Engineer: The target is phospholipase A2 from Neognathae.

Target sequence: MKFLTLLFLLSVGAASADVSPRAMWLFRKLIKCTLPDSHPLLDFNGYGCYCGLGGSGTPVDELDRCCQVHDNCYEQAKKLDSCRFLLDNPYTKSYKYSCSNGEITCSSKNDECSAFICNCDRTAAMCFANTPYNPENKYLDKKKYCQ

Starting minibinder sequence: QNLISILKRFLYTPEFRQLVRAVFNQLVAEDENGEEKSEEELEDDFQELHMFMREMHERALDEIEAQQ

The two are predicted to dock like this:
């Protein structure tokens, strides 16, 4: 059991390391600040062409465009000399923030890289809160609609 | 193949749920920005994580299978 369990985590984790729950936990918390009744890991992952792992094609709606901008923000972070990410995954960077009355504030105590990632996440969380959610765009056939 | 099917079935076992619980407990313990939450709120957060991890691992396995 424990050996088979460990082997499972290593094999599947290697295949999907950029979507691990540890990698996304802070972003989830920011979304909960602006959308306290949401379940961000379930609601936004796999939405449209850009919300979740990877992305291609034309965003299918405004919410998907929020995710495209967030994806692009993370790509910019990878190009910063001050940023080094475990497994080349910006979700691994920890940062400090506060939440008050649904408003996210990135702390001035963050280093350059943490501040950049915090701002990527803050911008996306605000975008999600101001954009309609279309349930039909959850679980799109990406081979058909995200070319 | 047979391995992918075995891994998919594992995602629906109590053993997988226990692994997710361990991950969840560590995330909560290490949270530098955390606030106190009720037991009900914590369980709701855990259920979200559990469903997410199962969905993501199953999707990754589906993609591997489709690439045959």
């Amino acid at each position: 059991m424990k050996f088979l369990t460990l082997l499972f985590l290593l094999s599947v984790g290697a295949a999907s390391a950029d979507v691990s729950p540890r990698a996304m936990w802070l972003f989830r918390k920011l979304i909960k600040c602006t959308l306290p009744d949401s379940h961000p890991l379930l609601d936004f992952n796999g939405y449209g062409c850009y919300c979740g792992l990877g992305g291609s094609g034309t965003p299918v709606d405004e919410l998907d465009r929020c995710c495209q901008v967030h994806d692009n923000c993370y790509e910019q972070a990878k190009k910063l000399d001050s940023c080094r990410f475990l497994l080349d995954n910006p979700y691994t960077k920890s940062y400090k923030y506060s939440c008050s009355n649904g408003e996210i504030t990135c702390s001035s105590k963050n280093d350059e890289c943490s501040a950049f990632i915090c701002n990527c996440d803050r911008t996306a969380a605000m975008c999600f809160a101001n954009t309609p959610y279309n349930p039909e765009n959850k679980y799109l056939d990406k081979k058909k609609y995200c070319q | 193949q047979n391995l992918i099917s075995i891994l998919k079935r594992f995602l629906y076992t109590p053993e997988f749920r226990q692994l997710v619980r361990a991950v969840f407990n560590q995330l909560v313990a290490e949270d530098e920005n955390g606030e106190e939450k009720s037991e009900e709120e914590l369980e709701d957060d855990f259920q979200e994580l559990h469903m997410f991890m199962r969905e993501m691992h199953e999707r990754a396995l589906d993609e591997i299978e489709a690439q045959q």

Analyst: All structures and binding effects here are computational predictions, not experimental measurements.

Engineer: Proline in place of the binder's Glu32: keep or toss, binding-wise?

Analyst: Keep; predicted binding improves. Glu32, in the loop between helices 2 and 3, forms a salt bridge with the target's Lys96. Proline gives that up and only grazes target Ser94. Elsewhere, binder Leu27 gains packing against target Pro21, while binder Glu48 stops packing against target Arg28. Proline restricts the backbone, so it may help by steadying the loop. This design becomes the parent, on which changes are made and judged.

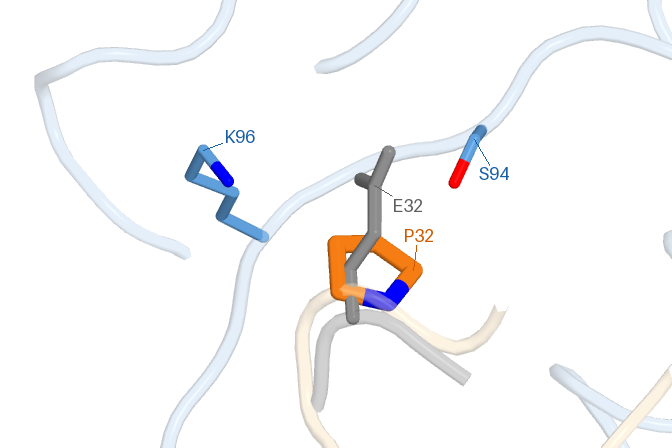
Proline (orange) in place of Glu32 (gray), with the target's Ser94 and Lys96 in blue. These views use one predicted model apiece and draw its polar contacts as dashes; the text counts only contacts that most of the models share.

Engineer: With serine in place of His57, does the binder attach better than before?

Analyst: No, it is predicted to attach about as before. His57, on helix 3, rests against the target's Phe8 and Val12. The smaller serine makes no lasting contact, and binder Leu27 loses its packing with target Arg22. These contacts seem dispensable, and the parent stays.

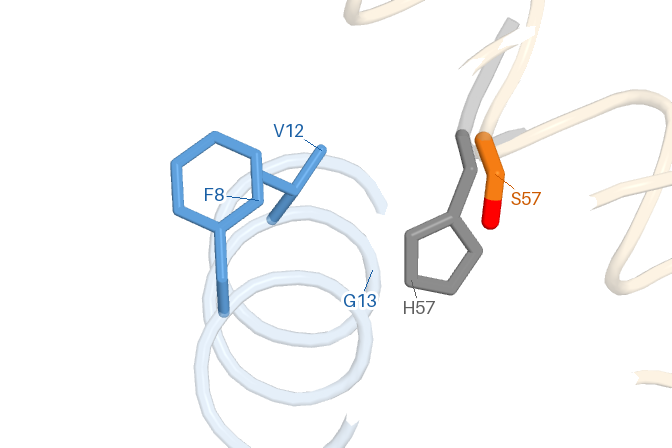
Serine in place of His57, with the target's Phe8, Val12 and Gly13.

Engineer: Is isoleucine in place of the binder's Leu7 bad news for binding?

Analyst: No, the prediction is neutral. This helix 1 leucine leans on the target's Phe8, whereas isoleucine, which branches nearer the backbone, has no stable contact. That packing apparently adds little. The parent keeps leucine.

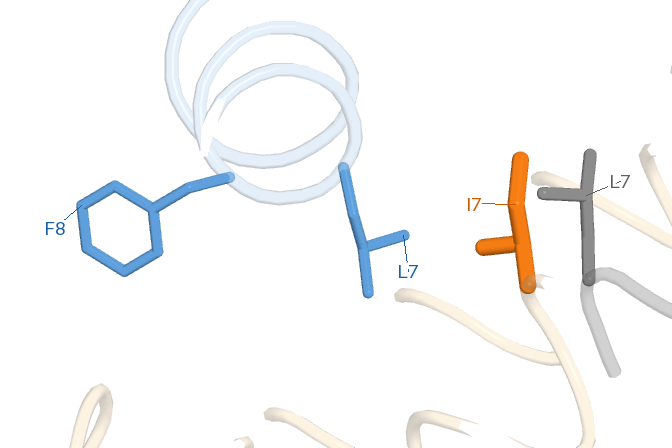
Isoleucine in place of binder Leu7, with the target's own Leu7 and Phe8.

Engineer: What is your best estimate: does tyrosine in place of Asp45 strengthen, weaken or preserve binding?

Analyst: It weakens it greatly, by this estimate. Asp45, on helix 3, lies against the target's Trp25 and Arg28 and forms a salt bridge with that arginine. Tyrosine keeps the packing but has no charge for the bridge. Hydrogen bonds from binder Asn33 to target Lys29 and from binder Asp44 to target His39 also go. Target Arg28 regains packing with binder Glu48 and loses a like-charged neighbour, binder Lys37, but that does not compensate. Lost charge, added bulk or both may be responsible, and the change is dropped.

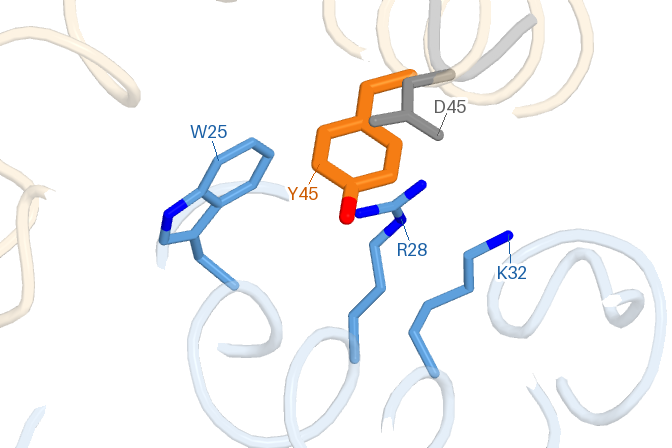
Tyrosine in place of Asp45, with the target's Trp25, Arg28 and Lys32.

Engineer: Predict the effect of serine in place of Glu48 on complex formation.

Analyst: Complex formation is predicted to be strongly disfavoured. Glu48, on helix 3, forms a salt bridge with the target's Arg28, nestles against its His39, Leu41 and Leu42, and hydrogen-bonds to the Leu41 backbone. The serine design has no reliable bound arrangement, so its contacts cannot be read. A short, neutral side chain presumably cannot do glutamate's jobs. Glu48 stays.

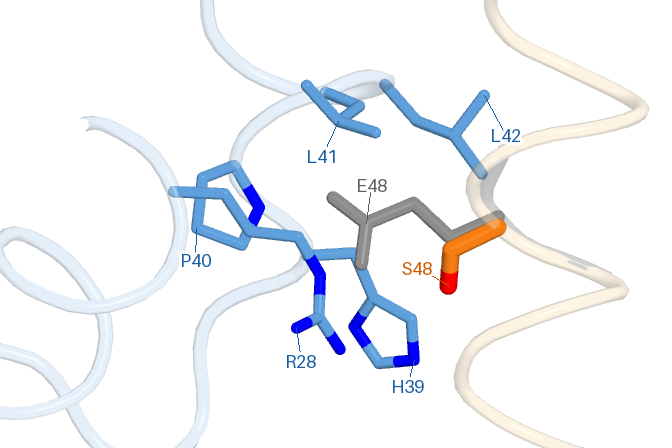
Serine in place of Glu48, with the target's Arg28, His39, Leu41 and Leu42.

Engineer: Is this binder improved by methionine in place of His57?

Analyst: It appears not; predicted binding is about the same. Methionine touches the target's Leu9 instead of Phe8 and Val12. Packing also lapses between binder Leu27 and target Arg22, and between binder Asp45 and target Trp25. Together with serine, this suggests a tolerant position. The parent is unchanged.

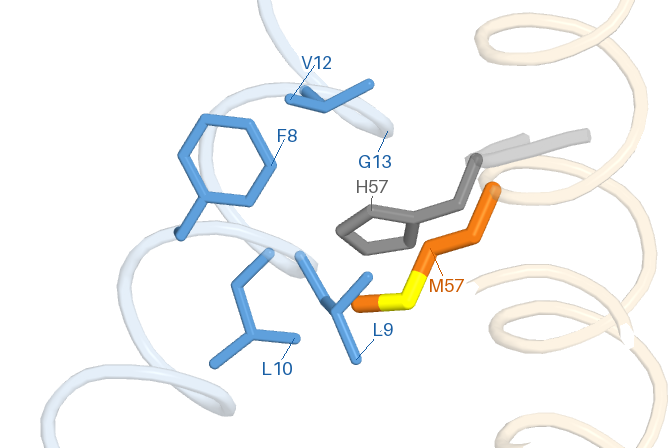
Methionine in place of His57, with the target's Phe8, Leu9 and Val12.

Engineer: Glutamate in place of Ala29: keep or toss?

Analyst: Either; computed binding is essentially unaffected. Neither side chain at this helix 2 position holds a contact with the target, so the new charge seems to have no partner. The parent retains alanine.

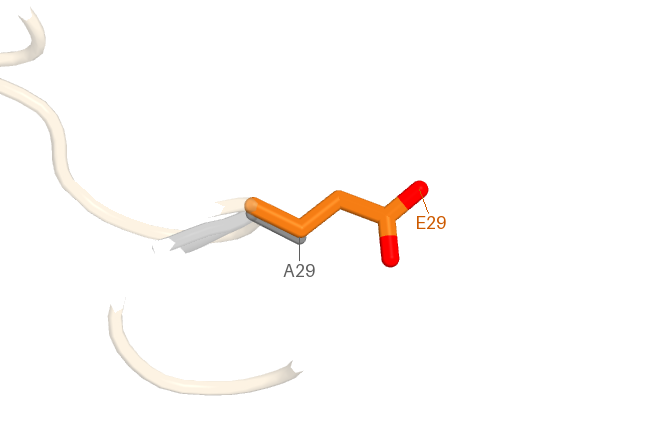
Glutamate in place of Ala29, with no target residue near enough to draw.

Engineer: Does the binder attach better with asparagine in place of Glu48?

Analyst: No, it is predicted to attach far less well. As with serine, the binder cannot be placed on the target with confidence. Asparagine can hydrogen-bond, but it is neutral and shorter than glutamate, so it probably cannot link the target's Arg28 and Leu41 backbone. Polarity alone seems insufficient, and the change is discarded.

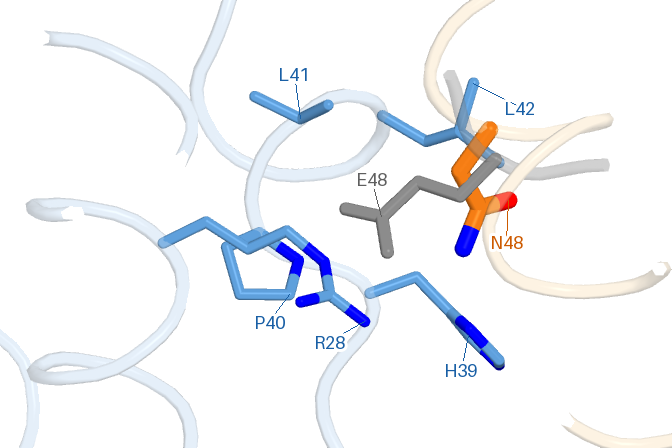
Asparagine in place of Glu48, with the target's Arg28, His39, Leu41 and Leu42.

Engineer: Frankly, is alanine in place of Gln67 bad news?

Analyst: No, it is neutral news for predicted binding. The position lies at the far end of helix 3, where neither residue engages the target, so there is probably little to lose. The parent stands.

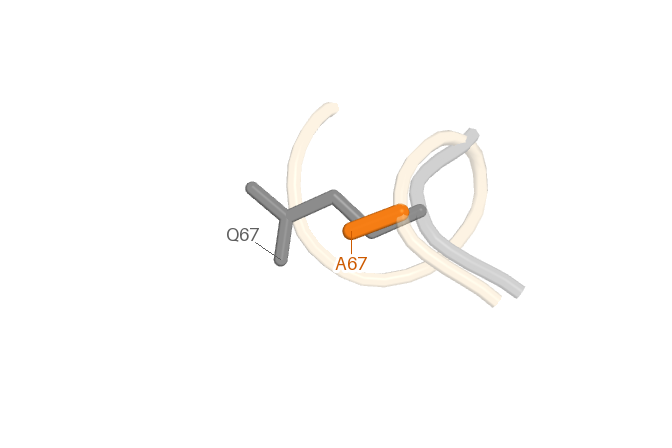
Alanine in place of Gln67, with no target residue within drawing range.

Engineer: Would you estimate that glutamine in place of Glu55 strengthens, weakens or preserves binding?

Analyst: It preserves it, by this estimate. Glu55, on helix 3, hydrogen-bonds to the target's Tyr139 and rests against it. Glutamine, similar in size but neutral, only brushes that tyrosine and target Leu42. Neither the charge nor the hydrogen bond looks essential, though the parent keeps Glu55.

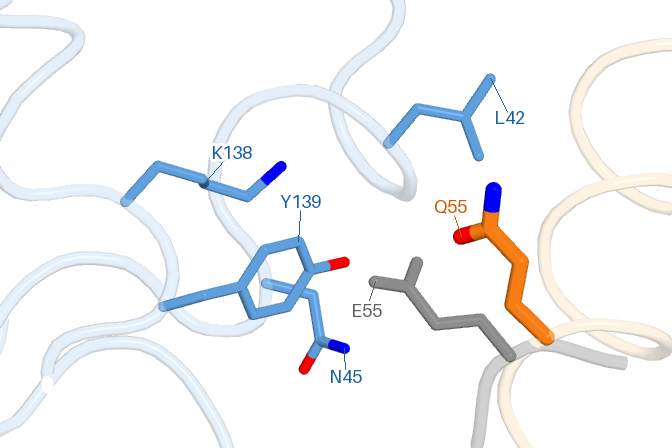
Glutamine in place of Glu55, with the target's Leu42, Asn45, Lys138 and Tyr139.

Engineer: Is the binder improved by asparagine in place of Phe52?

Analyst: It appears not; predicted binding worsens sharply. The Phe52 ring, on helix 3, sits against the target's Met24, Leu41 and Asn45. Asparagine still touches Leu41 and hydrogen-bonds to Asn45, but leaves Met24. Binder His57 also loses target Val12. Binder Leu7 gains packing with target Leu9, and binder Phe10 with target Leu6 and Leu9, yet these gains apparently cannot replace a large hydrophobic ring. Phe52 stays.

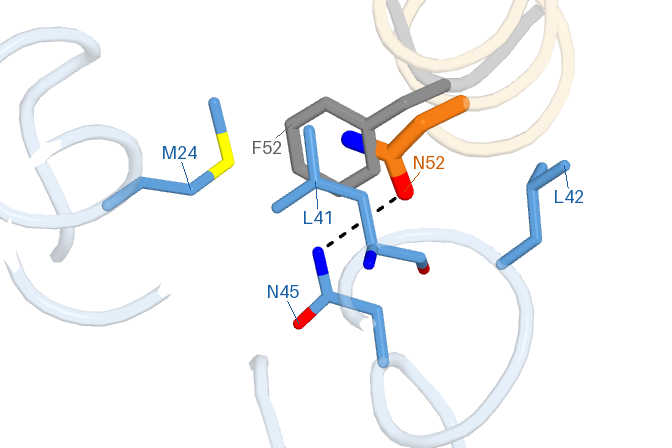
Asparagine in place of Phe52, with the target's Met24, Leu41, Leu42 and Asn45.

Engineer: Predict what lysine in place of the binder's Asp45 does to complex formation.

Analyst: It is predicted to be heavily disfavoured. No trustworthy bound structure emerges, but lysine would put a positive charge where aspartate pairs with the target's positive Arg28. Tyrosine and lysine both remove the acid, which suggests that this salt bridge matters. The parent keeps aspartate.

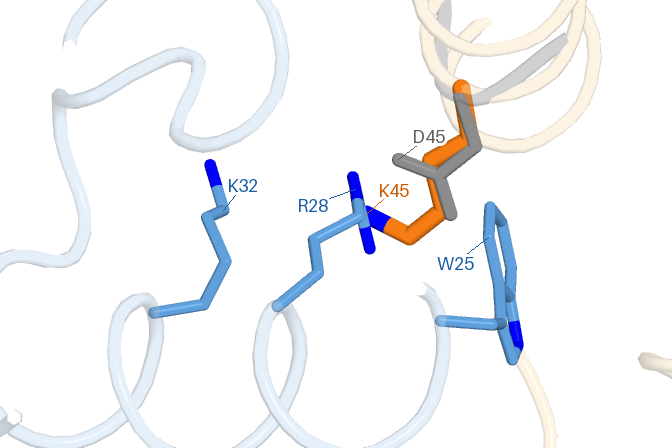
Lysine in place of Asp45, with the target's Trp25, Arg28 and Lys32.

Engineer: Proline in place of Gly34: keep or toss?

Analyst: Keep; modelled binding improves. Neither residue at this loop position makes a lasting target contact, but the neighbours gain some. Binder Pro32 forms a backbone hydrogen bond to target Lys96, and binder Glu35 settles against target Lys29. Exchanging flexible glycine for constrained proline plausibly holds the loop in a shape that fits. This design, with both Pro32 and Pro34, becomes the parent.

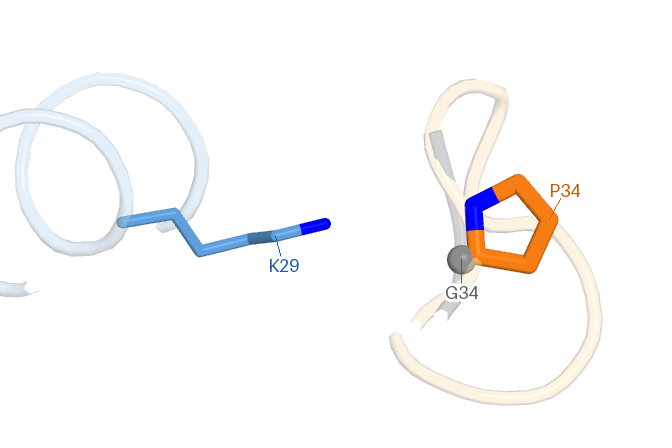
Proline in place of Gly34, with the target's Lys29.

Engineer: With alanine in place of Glu63, does the binder attach better?

Analyst: No, it is expected to attach about as before. This helix 3 position is out of steady contact with either side chain, which may be why removing the charge matters little. The parent carries on unchanged.

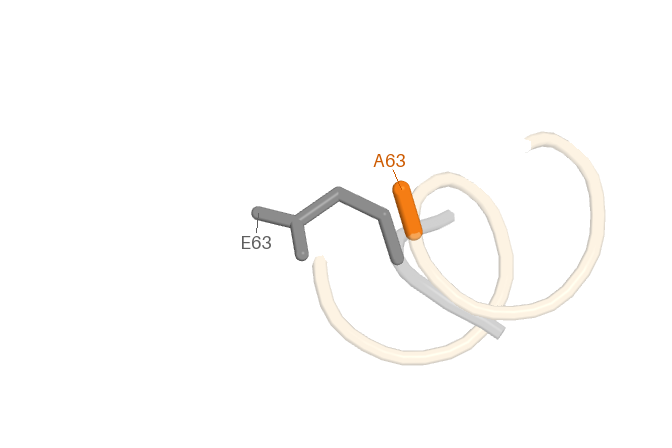
Alanine in place of Glu63, with no target residue close enough to show.

Engineer: Is valine in place of Glu48 bad news for binding?

Analyst: Yes, predicted binding suffers badly. Valine keeps packing against the target's Leu41 but loses the backbone hydrogen bond, the Arg28 salt bridge and contact with His39 and Leu42. On the binder, Asp44 loses its hydrogen bond to target His39, and Asp45 its packing with target Arg28. Binder Pro32 trades its hydrogen bond for packing against target Ser94 and Lys96, and binder Val23 meets target Pro21. Like serine and asparagine, valine lacks glutamate's reach and charge, the likely common cause. It is not carried forward.

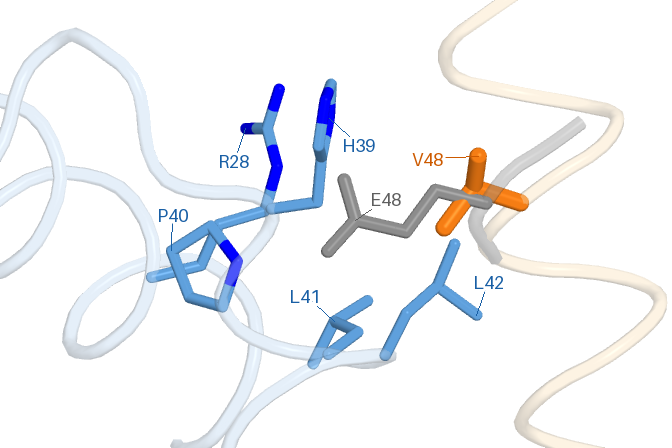
Valine in place of Glu48, with the target's Arg28, His39, Leu41 and Leu42.

Engineer: By your best estimate, does tryptophan in place of Asn33 strengthen, weaken or preserve binding?

Analyst: It weakens it, by this estimate. From the loop, Asn33 hydrogen-bonds to the backbone of the target's Tyr95 and Tyr97, makes a backbone hydrogen bond to its Lys29, and lies against its Lys96 and Tyr97. Tryptophan retains only the Lys96 packing, and binder Pro32 loses its hydrogen bond to that lysine. A bulky ring probably cannot reproduce the small amide's bonding geometry. Asn33 stays.

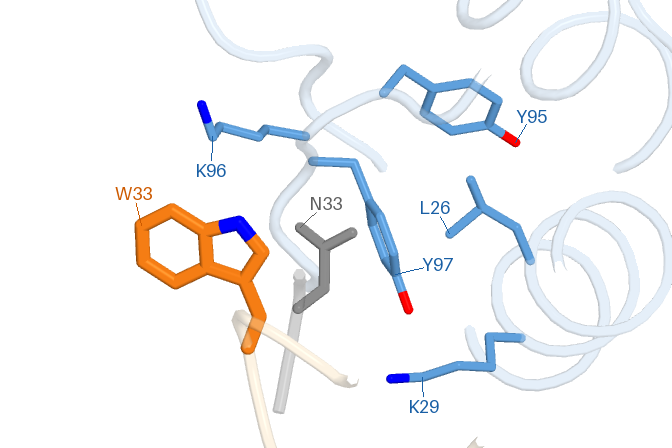
Tryptophan in place of Asn33, with the target's Lys29, Tyr95, Lys96 and Tyr97.

Engineer: Which design is best overall?

Analyst: The one with proline in place of both Glu32 and Gly34. It is predicted to bind far better than the starting design, and its interface is modelled with confidence.

Final sequence: QNLISILKRFLYTPEFRQLVRAVFNQLVAEDPNPEEKSEEELEDDFQELHMFMREMHERALDEIEAQQ

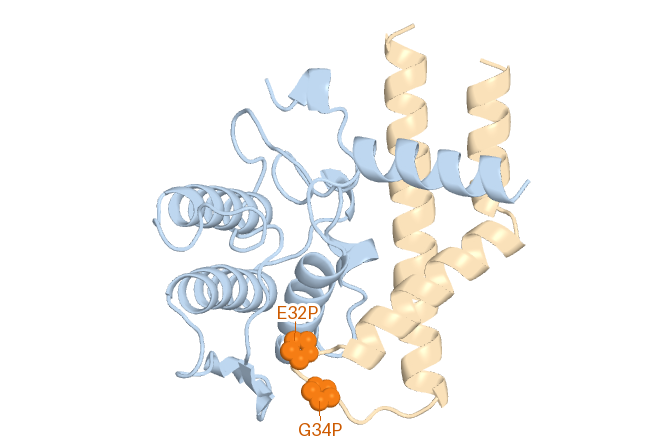
The final complex, with the target in pale blue, the binder in pale orange, and the changed side chains, Pro32 and Pro34, as orange spheres.

Engineer: What does this target want from a binder?

Analyst: On helix 3, the predictions favour acidic residues facing the target's Arg28: aspartate at 45, and at 48 a glutamate that also reaches the target's Leu41 backbone. At 52 they favour a large hydrophobic side chain, here phenylalanine, against target Met24 and Leu41. In the loop they favour Asn33 bonding to the target's backbone, flanked by prolines that probably hold it in position.

Binder Phe24, Leu27 and Leu49 cover the target's Trp25, though no change tests their importance. Binder positions 7, 29, 55, 57, 63 and 67 tolerate the changes tried, with no predicted gain. The predictions argue against a bulky or positive residue at 45, a short neutral one at 48, a small polar one at 52 and a large ring at 33.